Designing a minibinder against the head to tail adaptor

The target was the head to tail adaptor: MTETERIRAALRISHTDADEEITQTIAAAKADMEAVGIRQQPEMDPLVMFCVELFCKSAFDFGGDKDWYQKRYRMLRDNMATMQKYQEGGVSGV

The starting binder was: SNLPTVKQLMPVLIDLLKEANKLAGQVFDLEKAGTDPAKLAKVKAEHKAVKKKVDKVMDQLNDAVARNAEARAKGLPPADN

Predicted structure:
């Protein structure tokens, strides 16, 4: 399962018409995490994927809860940026 | 110290986020179906309660991270990370 397929399922979207937007939103989440110092991690790192999901649910206003998702994304992102694992990067981040 | 550490809080947060995601999906599915308003109300209440637990654990995580940052600034080891 790709990251886009996982996020599409989490957003309860049953078609692929939004896949380009989902892919771009995932990339935006990862760029935002990188901008605050979170180093690249192995593919499908669980905490990175939770952070990406929160970002995407905010961007798509899932369940009308965009503000809750945005605040939780920002808090998790900022806490991850201070954790040693995410400051030093993963071994597979070529 | 008996204050929770990042290592202790992270699995709790992950489990709560999984539960919040499950409940959010259930709310979506029940609203789309529109056939069981009593169950929808119950699941909405459960979802709200889990979101509050996520908020509390996130606050605890923020505090634990701040304690680690203070220890690092003083040249002391963090509790864990």
């Amino acid at each position: 399962m790709t990251e886009t397929e996982r996020i599409r399922a989490a957003l309860r979207i049953s078609h692929t018409d939004a896949d380009e937007e989902i892919t771009q939103t995932i990339a935006a989440a990862k760029a935002d995490m990188e901008a605050v110092g979170i180093r690249q991690q192995p593919e499908m790192d669980p905490l990175v994927m939770f952070c990406v999901e929160l970002f995407c649910k905010s961007a798509f206003d899932f369940g009308g809860d965009k503000d809750w998702y945005q605040k939780r994304y920002r808090m998790l992102r900022d806490n991850m940026a201070t954790m040693q694992k995410y400051q030093e990067g993963g071994v597979s981040g070529v | 110290s008996n204050l929770p550490t990042v290592k202790q809080l992270m699995p709790v947060l992950i489990d709560l986020l999984k539960e919040a995601n499950k409940l959010a999906g259930q709310v979506f599915d029940l609203e789309k179906a529109g056939t069981d308003p009593a169950k929808l109300a119950k699941v909405k209440a459960e979802h709200k309660a889990v979101k509050k637990k996520v908020d509390k654990v996130m606050d605890q995580l923020n505090d634990a991270v701040a304690r680690n940052a203070e220890a690092r600034a003083k040249g002391l080891p963090p509790a864990d990370n």

All structures here were computed, and every effect on binding was predicted from those models rather than measured.

Trial 1. After L17->E and F28->A in the binder's first helix, predicted binding was greatly reduced. L17 had rested against the target's F50, and F28 against its R12 and F62. The variant could not be placed reliably, so its contacts are unknown. Putting a charge beside one aromatic ring and removing bulk beside another probably cost hydrophobic contact.

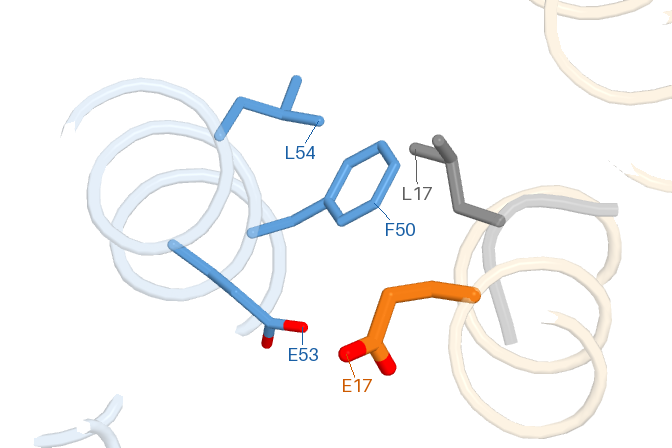
Binder L17->E near target F50, E53 and L54, with the old side chain gray, the new one orange and target residues blue. Only one of the repeated predictions is pictured each time, with dashes for its possible hydrogen bonds; only those that persist from model to model count as bonds in the text.

Trial 2. With G25->S in the first helix and N81->E at the binder's tail, the predicted hold was tighter. Serine leaned against the target's R12, which glycine had only grazed, while E81 remained as marginal as asparagine beside target T82, M83 and Q84. The serine contact may have helped, but neither replacement was tested alone. Both entered the baseline.

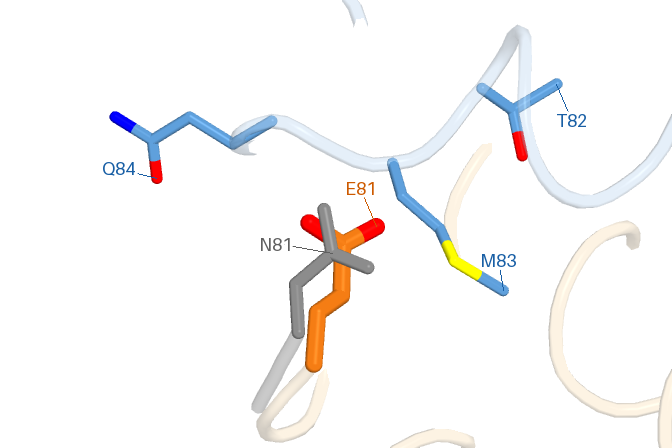
Binder N81->E beside target T82, M83 and Q84.

Trial 3. The S25->D variant was predicted to be weaker than the baseline. Aspartate kept the contact with target R12 and added a salt bridge and a backbone hydrogen bond, but binder F28 lost target F62. That aromatic contact may have been worth more than the new polar bonds.

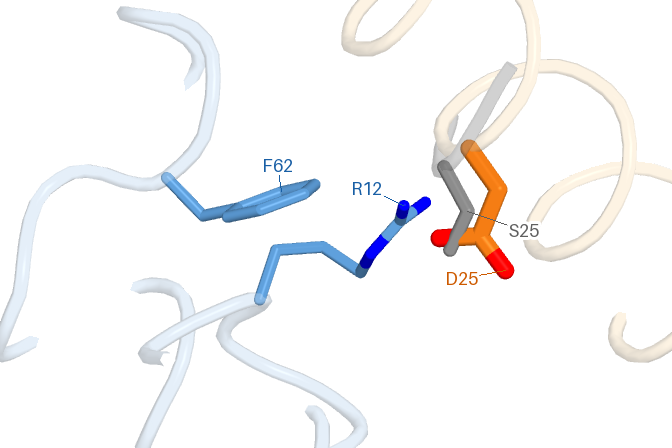
Binder S25->D with target R12 and F62.

Trial 4. With N62->T in the second helix and D80->P in the tail, the modelled interface bound worse. Binder N62 had brushed target M75 and N79, whereas threonine brushed only M75. Neither residue at position 80 made steady contact, so these small differences did little to explain the result.

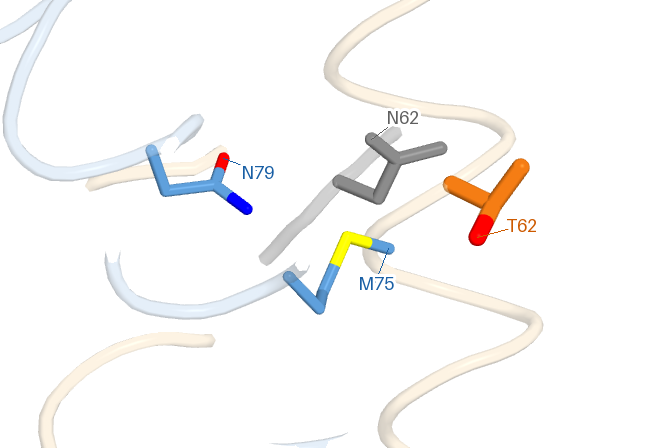
Binder N62->T near target M75 and N79.

Trial 5. According to the prediction, L61->P and V65->A made the binder much worse at holding the target. In the second helix, L61 and V65 had both met target N79, and V65 also T82; neither new residue kept steady contact. Proline disrupts helices and alanine has little reach, which may explain why the changes spread as far as binder N21, which lost its hydrogen bond to target K57.

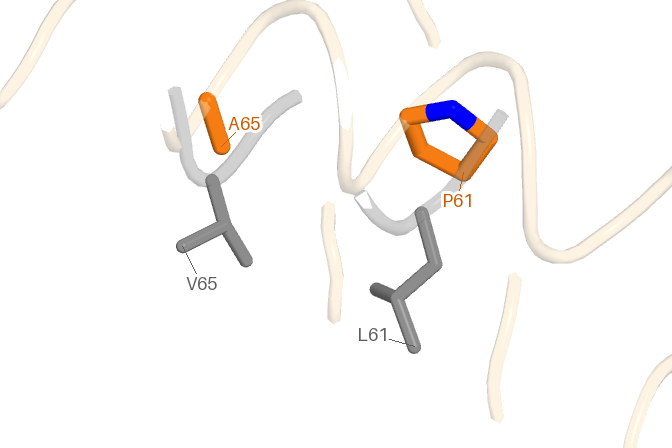
Binder L61->P and V65->A, with the old binder laid onto the new pose and no target residue close enough to draw.

Trial 6. Versus the baseline, N62->L was expected to bind far worse. Leucine settled against target M75, which asparagine had only skimmed. Across the interface, however, binder M10 traded target L47 and M83 for L76 and N79, and binder I14 lost target F50. The larger nonpolar side chain seems to have gained a local contact by shifting the first helix's fit.

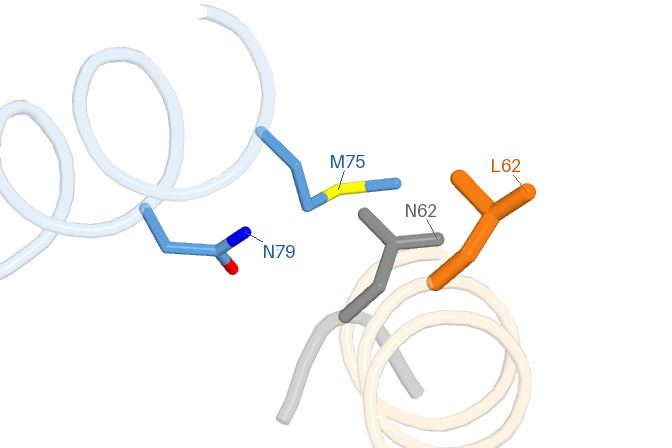
Binder N62->L beside target M75 and N79.

Trial 7. After N62->T alone, predicted binding improved. Threonine formed a hydrogen bond with target N79, and binder E81 now lay against target M83 and hydrogen-bonded to the backbone of Q84. A compact polar side chain apparently suited this spot. Trial 4 had differed only by D80->P, which implicated that proline, perhaps through its restriction of the tail. T62 joined the baseline.

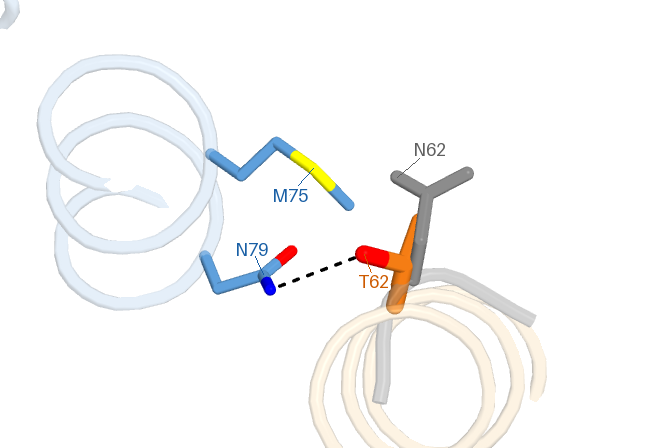
Binder N62->T with target M75 and N79.

Trial 8. With D29->W in the first helix and E81->F in the tail, the predicted hold was much looser. Binder D29 had formed a salt bridge with target R12, which tryptophan hardly reached. Phenylalanine gave up E81's contact with target M83 and its hydrogen bond to Q84. Binder V6 also lost target M83, and binder M58 lost R72. The rings evidently did not make up for the acids' polar bonds.

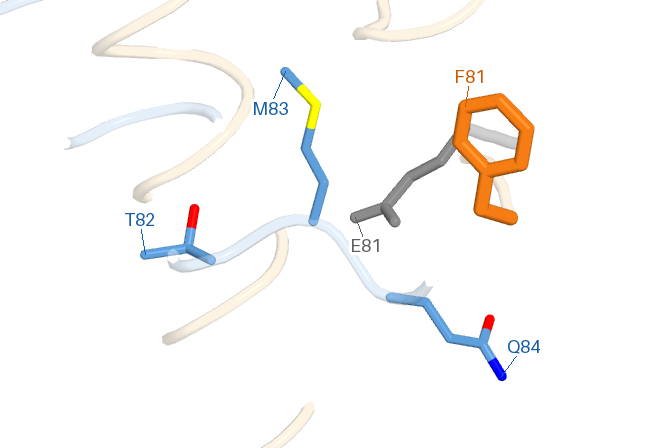
Binder E81->F near target T82, M83 and Q84.

Trial 9. The variant carrying L17->M and A24->V in the first helix was predicted to be a far weaker binder. Methionine kept target F50 and also reached L54 and W68. Valine pressed against target F62, which alanine had only grazed, while binder F28 lost that ring. As in trial 3, the added contacts may not have compensated for separating the two phenylalanines.

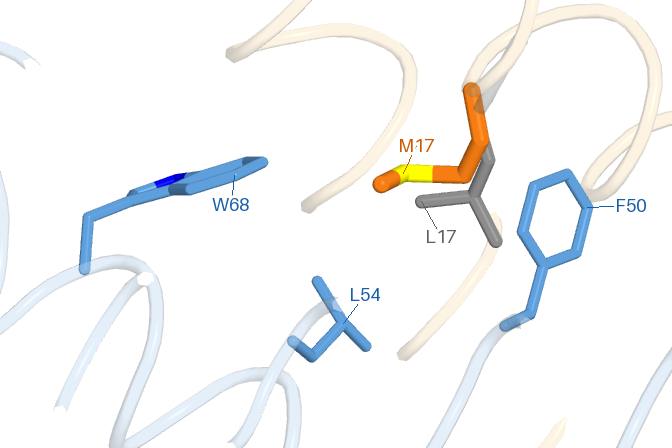
Binder L17->M among target F50, L54 and W68.

Trial 10. With F28->E, the modelled interface bound much worse. Phenylalanine had lain against target R12 and F62; glutamate made a salt bridge with R12 but abandoned F62. Binder S25 gained a hydrogen bond to R12, while binder L17 lost target F50. This single replacement suggested that position 28 needed hydrophobic bulk more than a complementary charge.

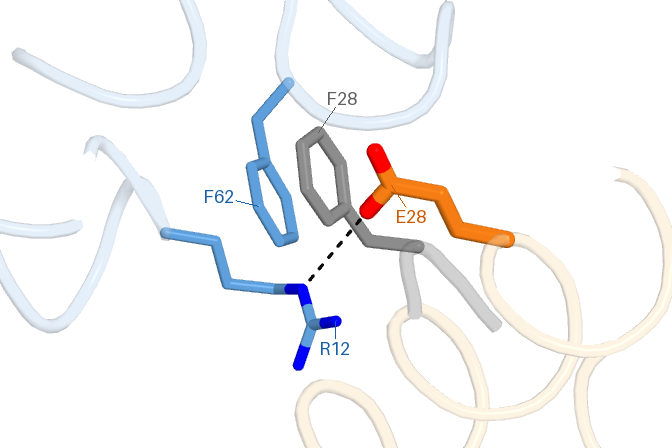
Binder F28->E with target R12 and F62.

Trial 11. According to the prediction, V54->F and D55->R in the second helix greatly weakened the binder's hold. V54 had sat against target W68, while D55 hydrogen-bonded to W68 and formed a salt bridge with R72. The binder now took a different pose, with phenylalanine against target F50 and the new arginine lacking any steady partner. Crowding at W68 and repulsion from R72 were both plausible causes.

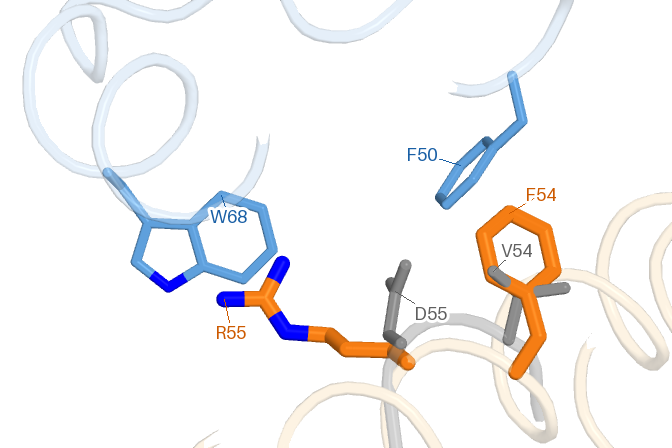
Binder V54->F and D55->R near target F50 and W68, with the old binder laid onto the new pose.

Trial 12. Versus the baseline, K18->L with D55->E was expected to bind far worse. Leucine in the first helix still met target F50, and glutamate preserved the bonds to target W68 and R72. The visible loss lay far away, where binder E81 released target M83 and Q84. The local contacts did not explain so large a drop.

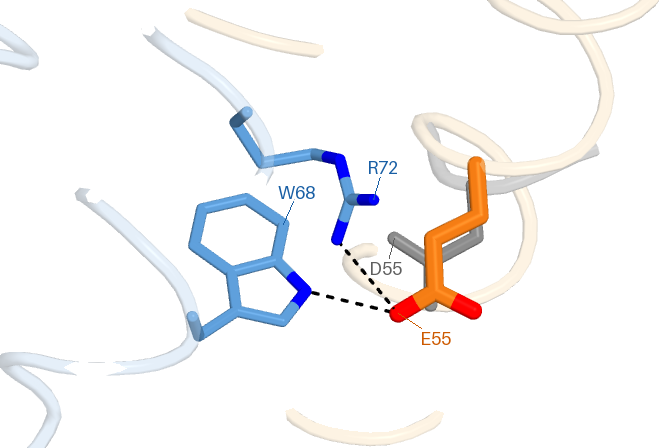
Binder D55->E with target W68 and R72.

Trial 13. After M10->K in the first helix and D63->A in the second, predicted binding improved. Methionine had touched target L47 and M83; lysine kept only L47, presumably through its nonpolar stem. Binder I14 gained target P46 and L47, and binder L61 gained M83, suggesting a closer hydrophobic fit. Position 63 had no steady contact either way, though alanine may have stabilized its helix. The credit could not be divided, and both replacements entered the baseline.

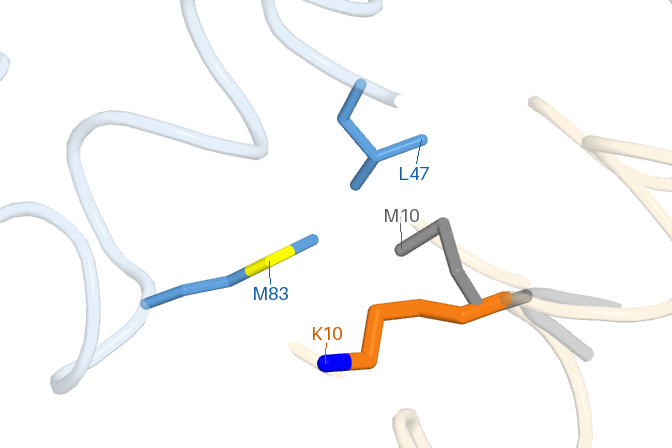
Binder M10->K near target L47 and M83.

Trial 14. With A24->L and L61->I, the predicted hold was looser. Leucine at 24 reached target F62, while isoleucine kept target N79 but lost M83, perhaps because it branches closer to the backbone. Binder I14 lost target P46, and binder S25 exchanged its close fit against target R12 for a hydrogen bond. As in trial 9, a larger residue at 24 accompanied a predicted loss, though it was never tested alone.

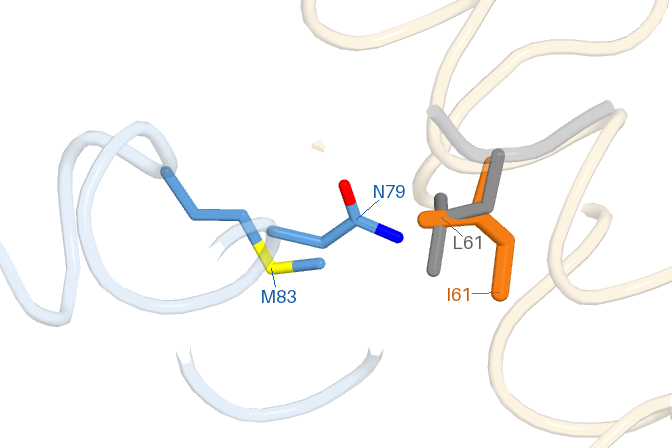
Binder L61->I beside target N79 and M83.

Trial 15. The variant with K18->Q and E81->K was predicted to be the weaker binder. Glutamine still rested against target F50, but lysine in the tail kept neither of E81's partners, target M83 and Q84. The charge reversal near target K85 may have contributed, although the replacement at 18 could not be excluded.

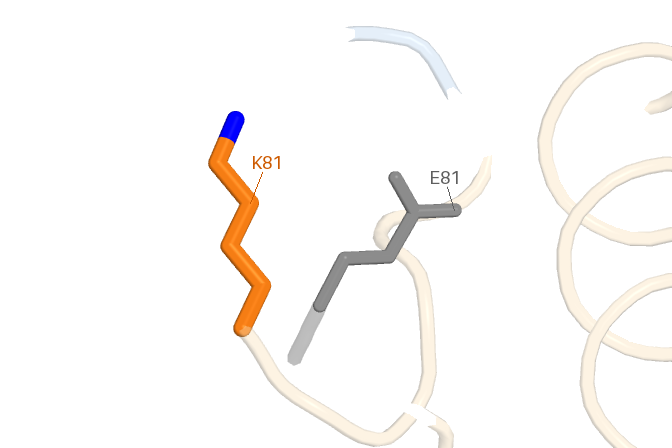
Binder E81->K, with the old binder laid onto the new pose and no target residue close enough to draw.

Trial 16. With D29->E, the modelled interface bound about as well as before. Both acids formed the salt bridge with target R12, whose flexible side chain probably accommodated the extra length. The baseline kept D29.

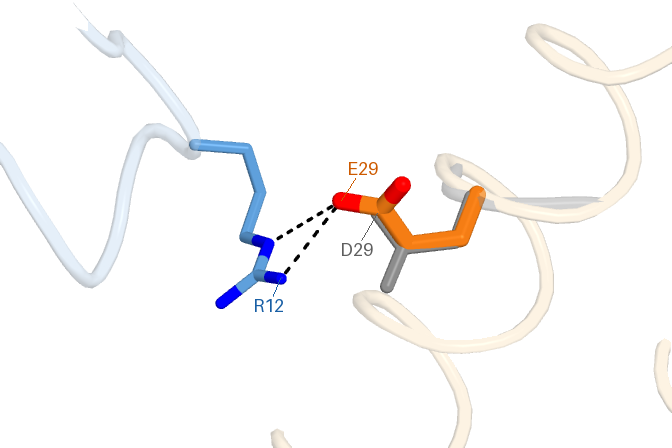
Binder D29->E with target R12.

The best design overall came from trial 13 and carried M10->K, G25->S, N62->T, D63->A and N81->E. It had a confidently modelled interface and was predicted to bind far better than the starting design.

Its sequence was: SNLPTVKQLKPVLIDLLKEANKLASQVFDLEKAGTDPAKLAKVKAEHKAVKKKVDKVMDQLTAAVARNAEARAKGLPPADE

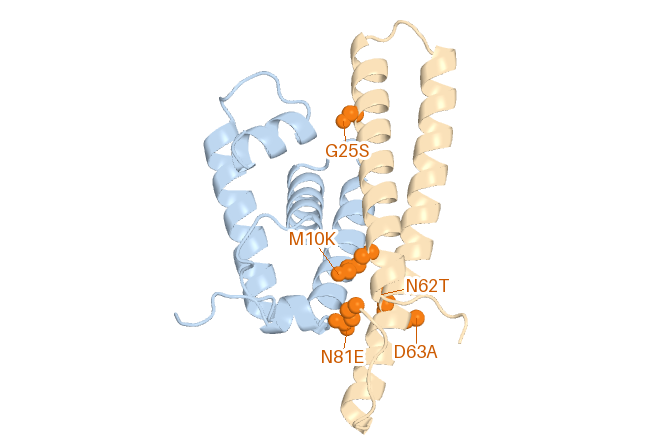
The final complex, with the target pale blue, the binder pale orange and the side chains that differ from the start as orange spheres.

On the binder's first helix, the predictions favor nonpolar contact from V6, I14, L17 and the stems of K10 and K18 against target P46, L47, F50 and M83, with polar N21 bonding to target E53 and K57. Around target R12 and F62, they favor an aromatic ring at binder position 28, either acid at 29, serine at 25 and probably a small residue at 24.

On the second helix, the favored designs kept V54 against target W68, K51 paired with target D65, and D55 bonded to target W68 and R72. Hydrophobic M58, L61 and V65 covered the target from R72 to M83, with compact, polar T62 bonding to target N79 and the tail's E81 reaching target M83 and Q84. The predictions argue against proline at binder positions 61 or 80, leucine at 62 and, less directly, positive charge at 55 or 81. They also caution against gaining a local contact at the expense of the hydrophobic fit against target F50 and F62.